# Tuning a minibinder for choline binding protein F

The starting design is an 80-residue helical minibinder that rests its first two helices against the strands and loops of choline binding protein F from Streptococcus.

Target sequence, possibly a single domain: MKTGWQYLGNKWYYLRSSGAMATGWYQDGSTWYYLNTSNGAMTTGWFQVNGKWYYAYSSGALAVNTTVDGYYVNYNGEWVR

Starting design: DNHRAKASKRIRANQDAAALMRMAKSSMAQARRNGDNSPEVRQGLRQLMKQLEKLLPDASPELQKAIRRLLREIKKFLKQ

Co-folded model of the target and the binder:
Amino acid sequence: MKTGWQYLGNKWYYLRSSGAMATGWYQDGSTWYYLNTSNGAMTTGWFQVNGKWYYAYSSGALAVNTTVDGYYVNYNGEWVR
Amino acid sequence: DNHRAKASKRIRANQDAAALMRMAKSSMAQARRNGDNSPEVRQGLRQLMKQLEKLLPDASPELQKAIRRLLREIKKFLKQ
């Protein structure tokens, strides 16, 4: 049974210990990821959840307390206007 | 001077690299347990190596050491 990070079709997915595909917000260690709620694909780049903007690096890691493309994201990863 | 830009690059490198290393270690561990030598596993590891190599100049000295060690481990895995 496959579990953990899986690469398929040039996209990353995470399978829980049960084998179930993770969707939505997922934390691995101190790092947050957002996995597409429809297909589980790891999100990269700018994305919006519940009206708030976030940035994920090409690794999928959520950017926090930093500036990306001139836009500051806070300690929760939220873009602050 | 670009003090803020350099600090952002260091923060990005540290956050990004930690995630990449965790993913690579997880992928290899699962592949070893399952006997999985599929093109998908190998391609994922190559993609992670590329990203780690790009981050190396911006990573802290301690992280660079860890990244270089992991890159050797991935290369060894891919020779199998």

On helix 1, binder R12, Q15 and D16 gather around target Y57, binder D16 and L20 meet target S59, and binder M23 lies against target W5 and W12. Helix 2 reaches target Y7, W12 and S58.

Each candidate edits the best design so far, called the parent. Every structure here, like every gain, loss or tie, is a computational estimate rather than a measurement.

## Candidate 1

What does Q47V do on helix 2?

Result: The edit is predicted to be harmless, and the parent stays. Valine gives up a hydrogen bond to target W12 and rests against target Y7 instead, apparently an even trade.

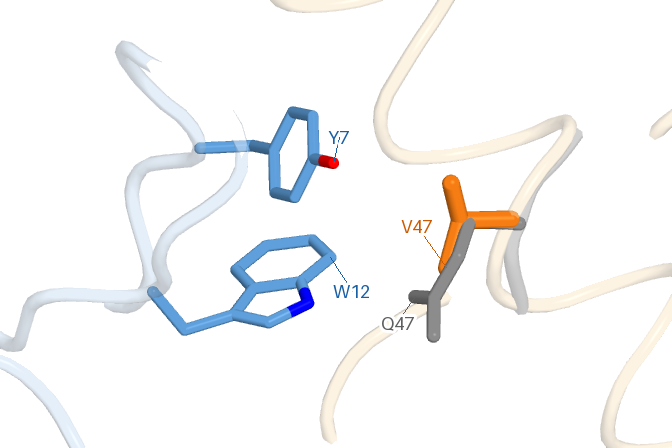
Q47V near target Y7 and W12, with the old side chain gray, the new one orange and target residues blue. Dashes in these pictures mark polar contacts in a single prediction; the description keeps to bonds found in a majority of the models.

## Candidate 2

How does R12I, on helix 1, fare?

Result: Predicted binding is about the same, so the edit is dropped. Isoleucine leans on target Y57 as arginine does, suggesting that this contact needs no positive charge.

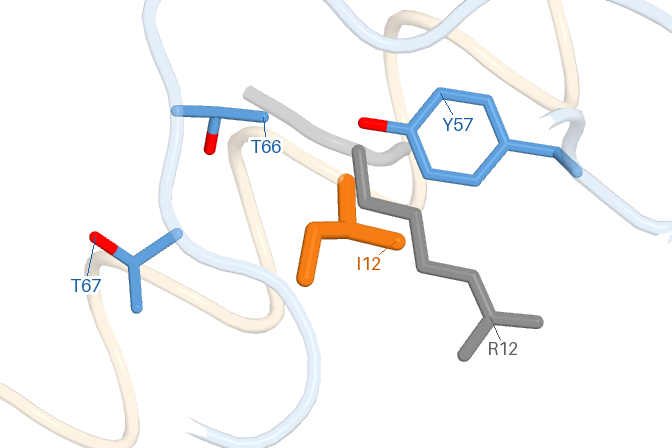
R12I beside target Y57, T66 and T67.

## Candidate 3

What happens when N34Q lengthens an amide side chain on helix 1?

Result: The candidate comes out level in the prediction and is set aside. Asparagine only grazes target M1, while glutamine hydrogen-bonds to its backbone and touches target K2. Extra contacts need not bring a gain.

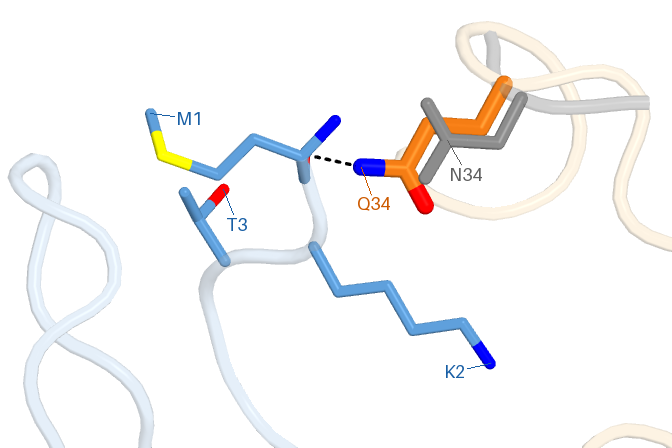
N34Q near target M1, K2 and T3.

## Candidate 4

What if Q47Y puts an aromatic ring on helix 2?

Result: This candidate is predicted to bind more tightly and becomes the parent. In place of a hydrogen bond to target W12, tyrosine lies against target Y7 and W12 and bonds to the backbone of target S58. Its broad ring probably suits this aromatic patch better than glutamine or valine. Binder R12 also gains a hydrogen bond to the backbone of target T67.

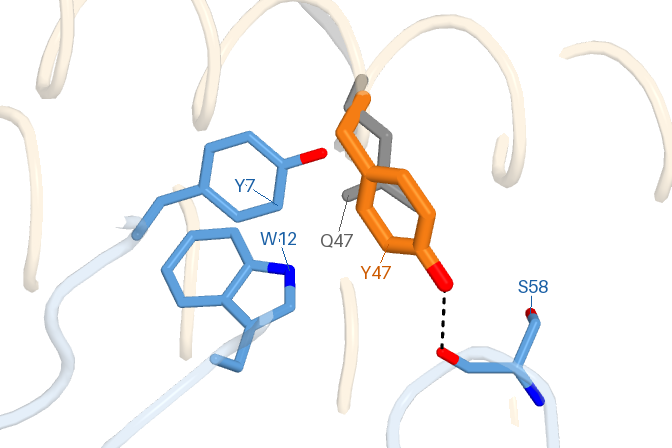
Q47Y among target Y7, W12 and S58.

## Candidate 5

How does the shorter polar side chain of Q15T do on helix 1?

Result: The edit is predicted to weaken binding and is discarded. Threonine still touches target Y57, but seems too short for glutamine's hydrogen bonds to that residue and the backbone of target V64. Binder R12 also loses its bond to target T67.

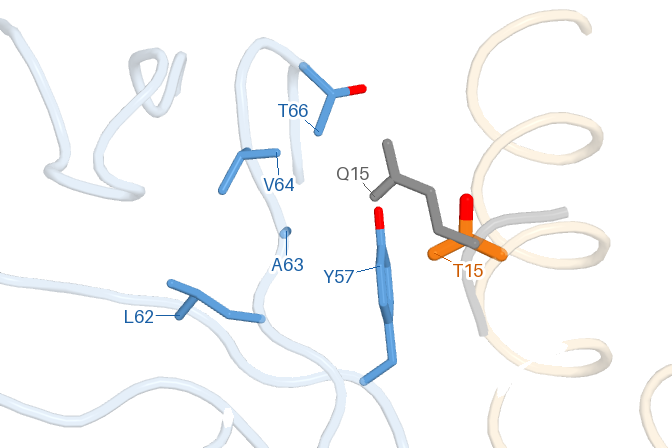
Q15T near target Y57, V64 and T66.

## Candidate 6

What follows from pairing R22T on helix 1 with Y47Q on helix 2?

Result: The pair comes out behind in the prediction, and the parent stands. Binder position 22 loses its hydrogen bond to target T31, and position 47 swaps its aromatic packing for a hydrogen bond to target W12. Undoing candidate 4 probably contributes, though R22T may too.

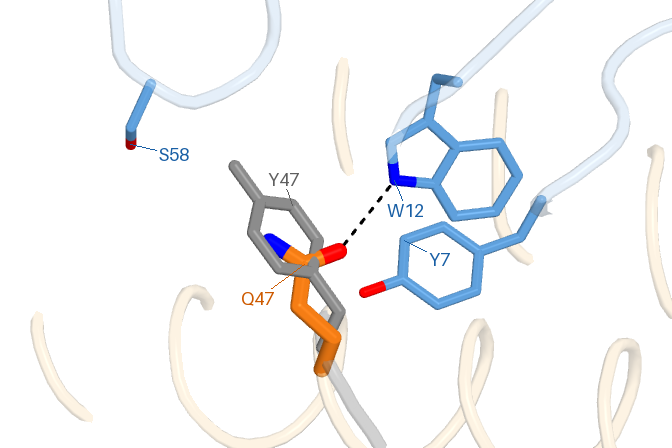
Y47Q beside target Y7, W12 and S58.

## Candidate 7

What about a small nonpolar side chain, with Q15V?

Result: This is expected to be a weaker binder and is not kept. Like threonine, valine stays against target Y57 but loses the hydrogen bonds to target Y57 and V64. New bonds from binder S8 and R12 apparently do not compensate.

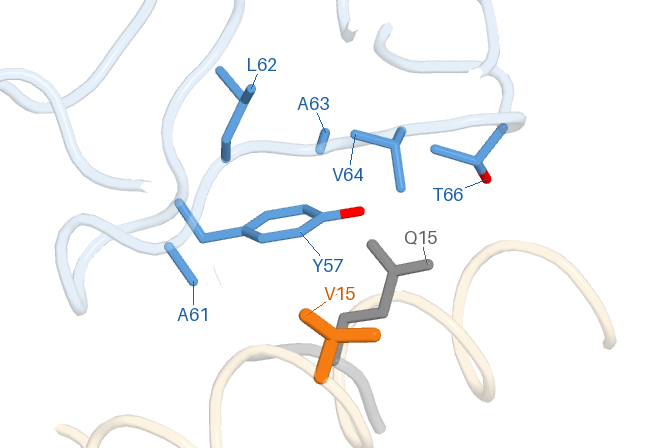
Q15V near target Y57, V64 and T66.

## Candidate 8

How do S8L, I11H and L20Y act together along helix 1?

Result: They are predicted to strengthen binding, and all three carry forward. Binder L8 and H11 settle against target T67 and T66 respectively, where their predecessors hardly reach. Binder Y20 keeps the contact with target S59 and adds hydrogen bonds to target S58 and S59, which leucine's side chain cannot make.

Elsewhere, binder R12 shifts its hydrogen bond from target T67 to Y55, binder S26 and N34 bond to the target backbone, and binder Q15 loses its hydrogen bonds. No single edit can take the credit.

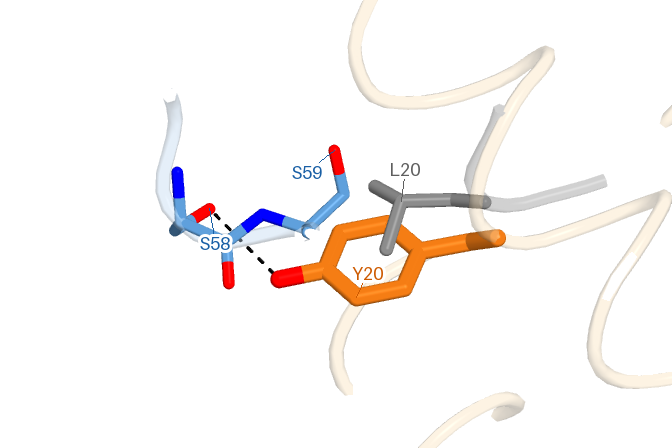
L20Y beside target S58 and S59.

## Candidate 9

What comes of L8A and Q30N on helix 1, plus E40V on helix 2?

Result: The candidate is predicted to bind far more weakly and is dropped. Alanine loses contact with target T67, and binder H11 no longer rests on target T66, which may loosen this end of the helix. Binder N30 trades contact with target K2 for hydrogen bonds to target T3, while position 40 remains peripheral.

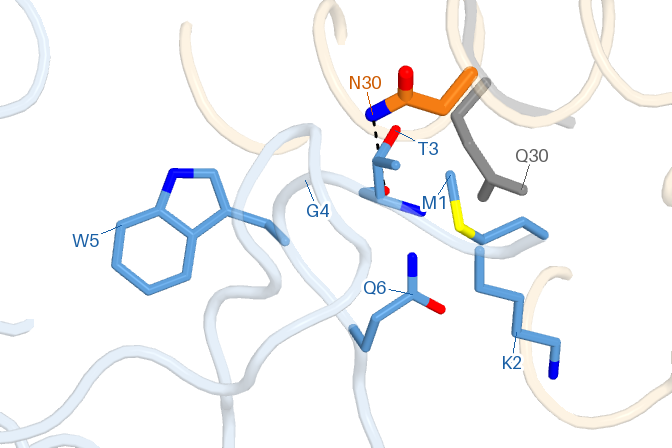
Q30N near target K2, T3 and W5.

## Candidate 10

What if D16S and Y20S place two serines opposite the target's Y57 to S59 loop?

Result: The design falls far behind in the prediction, leaving the parent in place. Binder S16 retains contacts with target Y57 and S59, but binder S20 scarcely reaches the loop, and neither bonds to target S58. The serines seem too small to cover this surface.

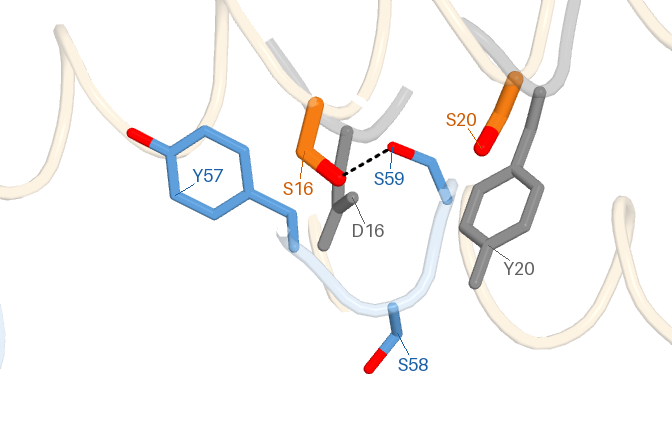
D16S and Y20S facing target Y57, S58 and S59.

## Candidate 11

What is the effect of trimming a helix 2 side chain with Q43A?

Result: The edit is predicted to be harmless, though it is not adopted. Alanine still touches target Y7, so glutamine's amide appears dispensable here.

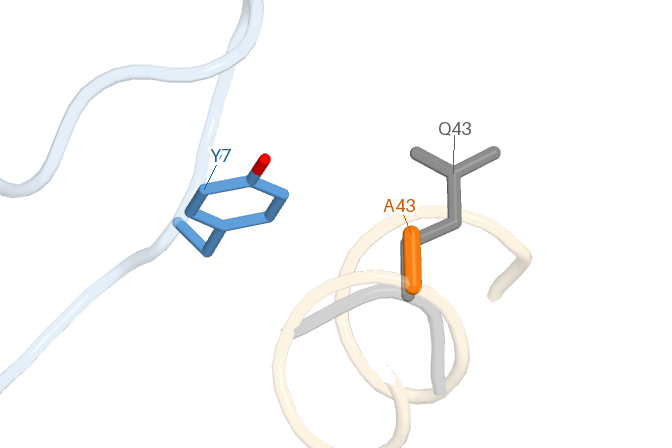
Q43A beside target Y7.

## Candidate 12

How do A19P and R22H on helix 1 combine with Y47Q?

Result: The combination is predicted to be harmful and is left behind. Proline meets target A61, histidine bonds to target D28 instead of T31, and glutamine touches target Y7 where the parent's tyrosine touches target W12. Losing the ring may matter, as may proline's tendency to disrupt helices.

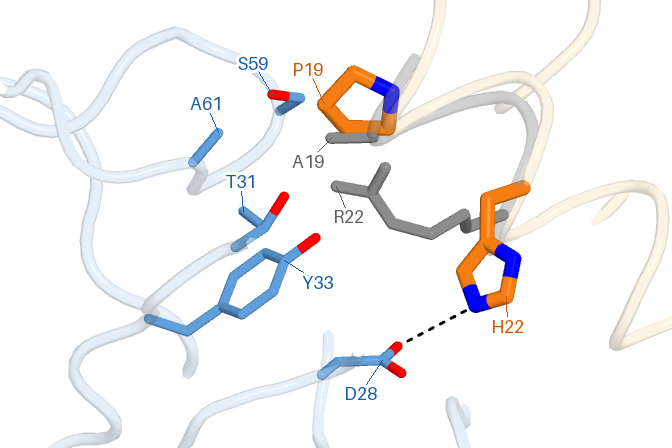
A19P and R22H near target D28, T31 and A61.

## Candidate 13

Where do D16E on helix 1 and Y47N and L55A on helix 2 lead?

Result: A much weaker binder is expected, so the parent remains. Glutamate keeps aspartate's charge but loses its contacts with target S59, perhaps because it is too long. Asparagine touches target Y7 and replaces ring packing on target W12 with a hydrogen bond. Binder position 55 has no lasting target contact, so any effect there is probably through the fold.

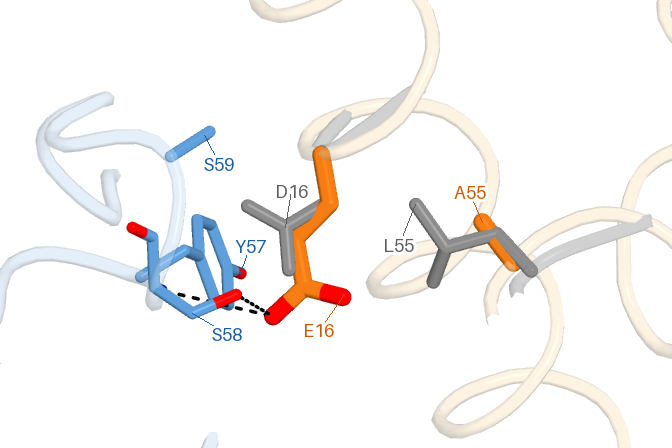
D16E and L55A, shown with target Y57, S58 and S59.

## Candidate 14

What happens with L8Q, Y20L and Q43K?

Result: These edits are predicted to weaken binding sharply, and none is kept. Binder Q8 only brushes target T67, and binder L20 lacks tyrosine's hydrogen bonds to target S58 and S59. Binder H11 also loses its packing against target T66. Lysine's new hydrogen bond to target N10 apparently cannot offset the losses.

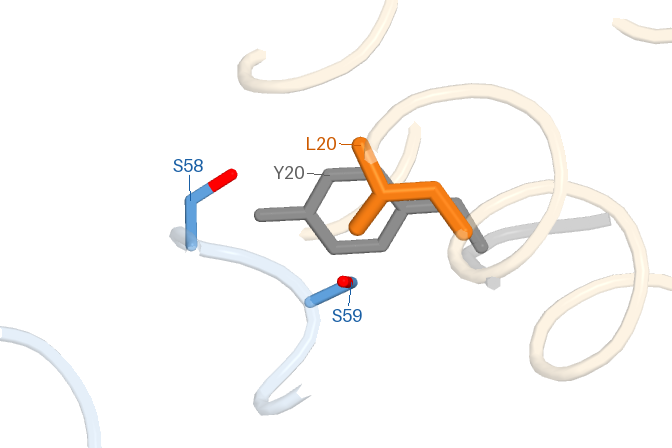
Y20L beside target S58 and S59.

## Candidate 15

How does helix 1 respond to L8K, R12Q and R33K?

Result: The design is predicted to bind more weakly and is set aside. Binder K8 bonds to the backbone of target T67 instead of packing against it, and binder Q12 keeps target Y57 but loses target Y55. Binder H11 slips off target T66, while position 33 is marginal either way. Reduced packing is a plausible cause.

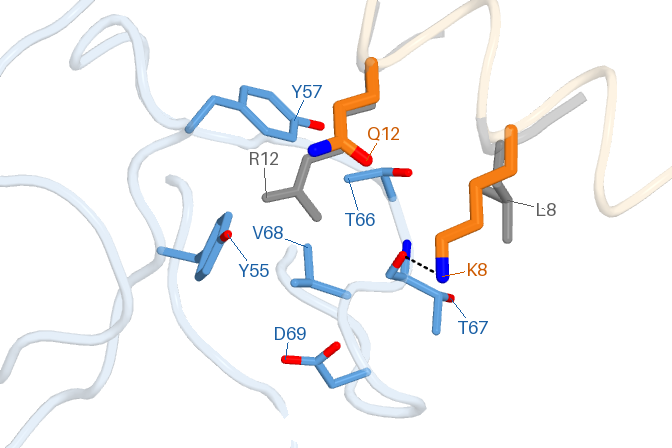
R12Q and L8K near target Y55, Y57, T66 and T67.

## Candidate 16

What do R12N, D16E and Q43M do together?

Result: They come out far behind in the prediction and are discarded. Binder N12 gains hydrogen bonds to target Y57, T66 and T67 but gives up target Y55. Binder E16 again loses packing against target S59, as binder H11 does against target T66, while methionine preserves the contact with target Y7. The added bonds seem a poor substitute for close fit.

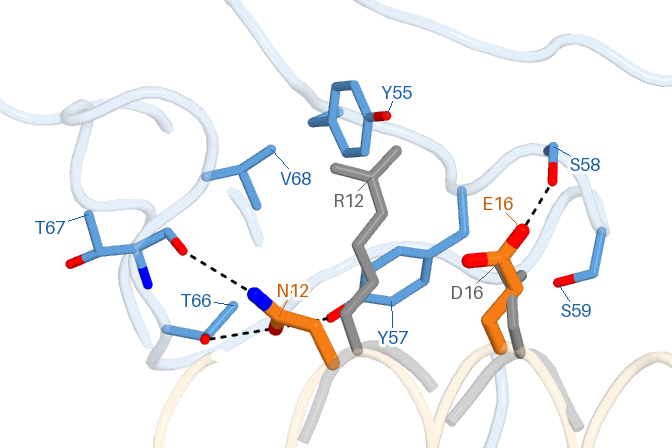
D16E and R12N near target Y55, Y57, S58 and S59.

## Candidate 17

What about S27L on helix 1 with V41I on helix 2?

Result: The pair is predicted to be helpful and gives the new parent. Where serine only skims target W5, leucine lies against target W12, plausibly extending the nonpolar patch. Binder M23 gains target M42, and binder Q30 bonds to the target backbone, although hydrogen bonds to the side chain of target S58 are lost. Binder I41 has no lasting target contact but may contribute indirectly.

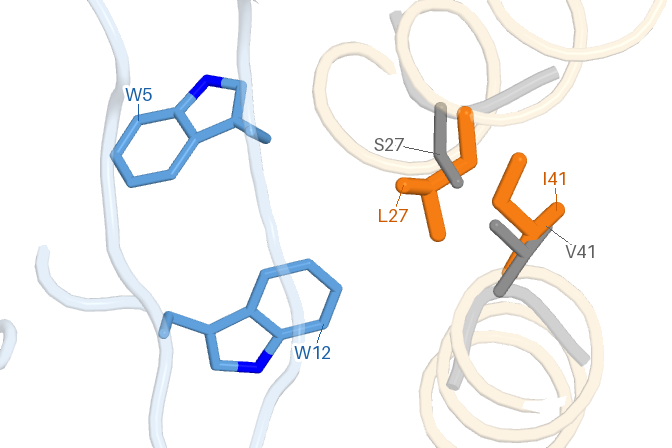
S27L and V41I, shown with target W5 and W12.

## Candidate 18

What does adding a charge to helix 1 with A29R do?

Result: Predicted binding hardly changes, and the parent is retained. Neither side chain keeps contact with the target, which probably explains the tie.

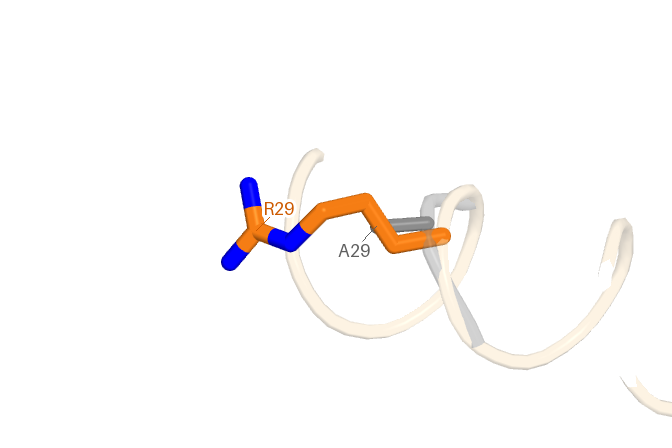
A29R, with no target residue close enough to draw.

## Candidate 19

How do Q15T, Q51M and L70K, one on each helix, fare?

Result: The candidate ties in the prediction and is not adopted. Binder positions 51 and 70 make no lasting target contact, and threonine keeps the contact with target Y57. Unlike in candidate 5, the parent's Q15 has no hydrogen bonds to the target to lose, which may explain the different outcome.

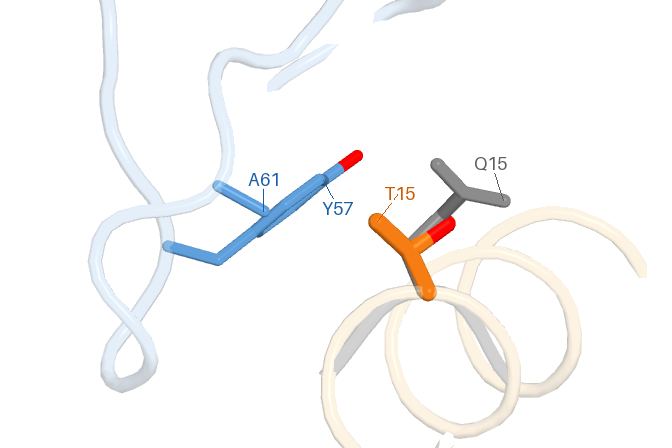
Q15T beside target Y57 and A61.

## What this target wants

The best design is candidate 17, which carries S8L, I11H, L20Y, S27L, V41I and Q47Y. It is predicted to bind far more tightly than the start, with a confidently modelled interface.

Final design: DNHRAKALKRHRANQDAAAYMRMAKSLMAQARRNGDNSPEIRQGLRYLMKQLEKLLPDASPELQKAIRRLLREIKKFLKQ

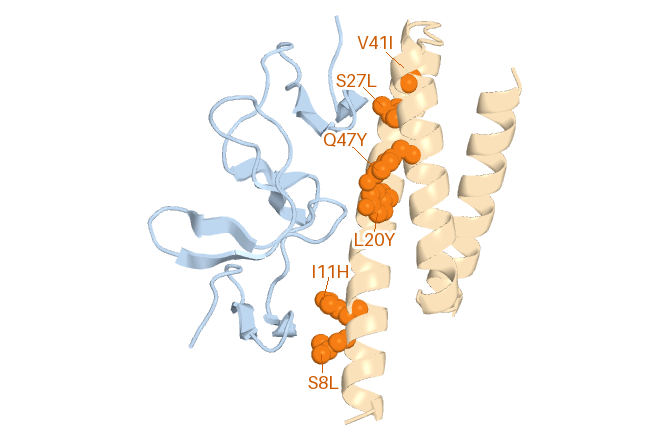
The final complex, with the target pale blue, the binder pale orange and side chains that differ from the start as orange spheres.

The predictions favor large nonpolar or aromatic side chains over target W5, Y7 and W12, supplied by binder M23, L27, Y47 and L48. The evidence is clearest for Y47, whose benefit appears as a single edit.

At the target's Y57 to S59 loop, they favor side chains that both pack and hydrogen-bond, such as binder D16 and Y20. Nearby, binder R12 spans target Y55 and Y57, while binder L8 and H11 cover target T67 and T66. These preferences come from grouped edits and are individually less certain.

The predictions argue against combinations that shrink binder Y20, resize D16, replace L8 or return position 47 to an amide, and against shortening binder Q15 while it hydrogen-bonds to the target. Binder positions 29 and 43 look more tolerant. Overall, they favor close packing supported by hydrogen bonds over extra hydrogen bonds gained at the cost of packing.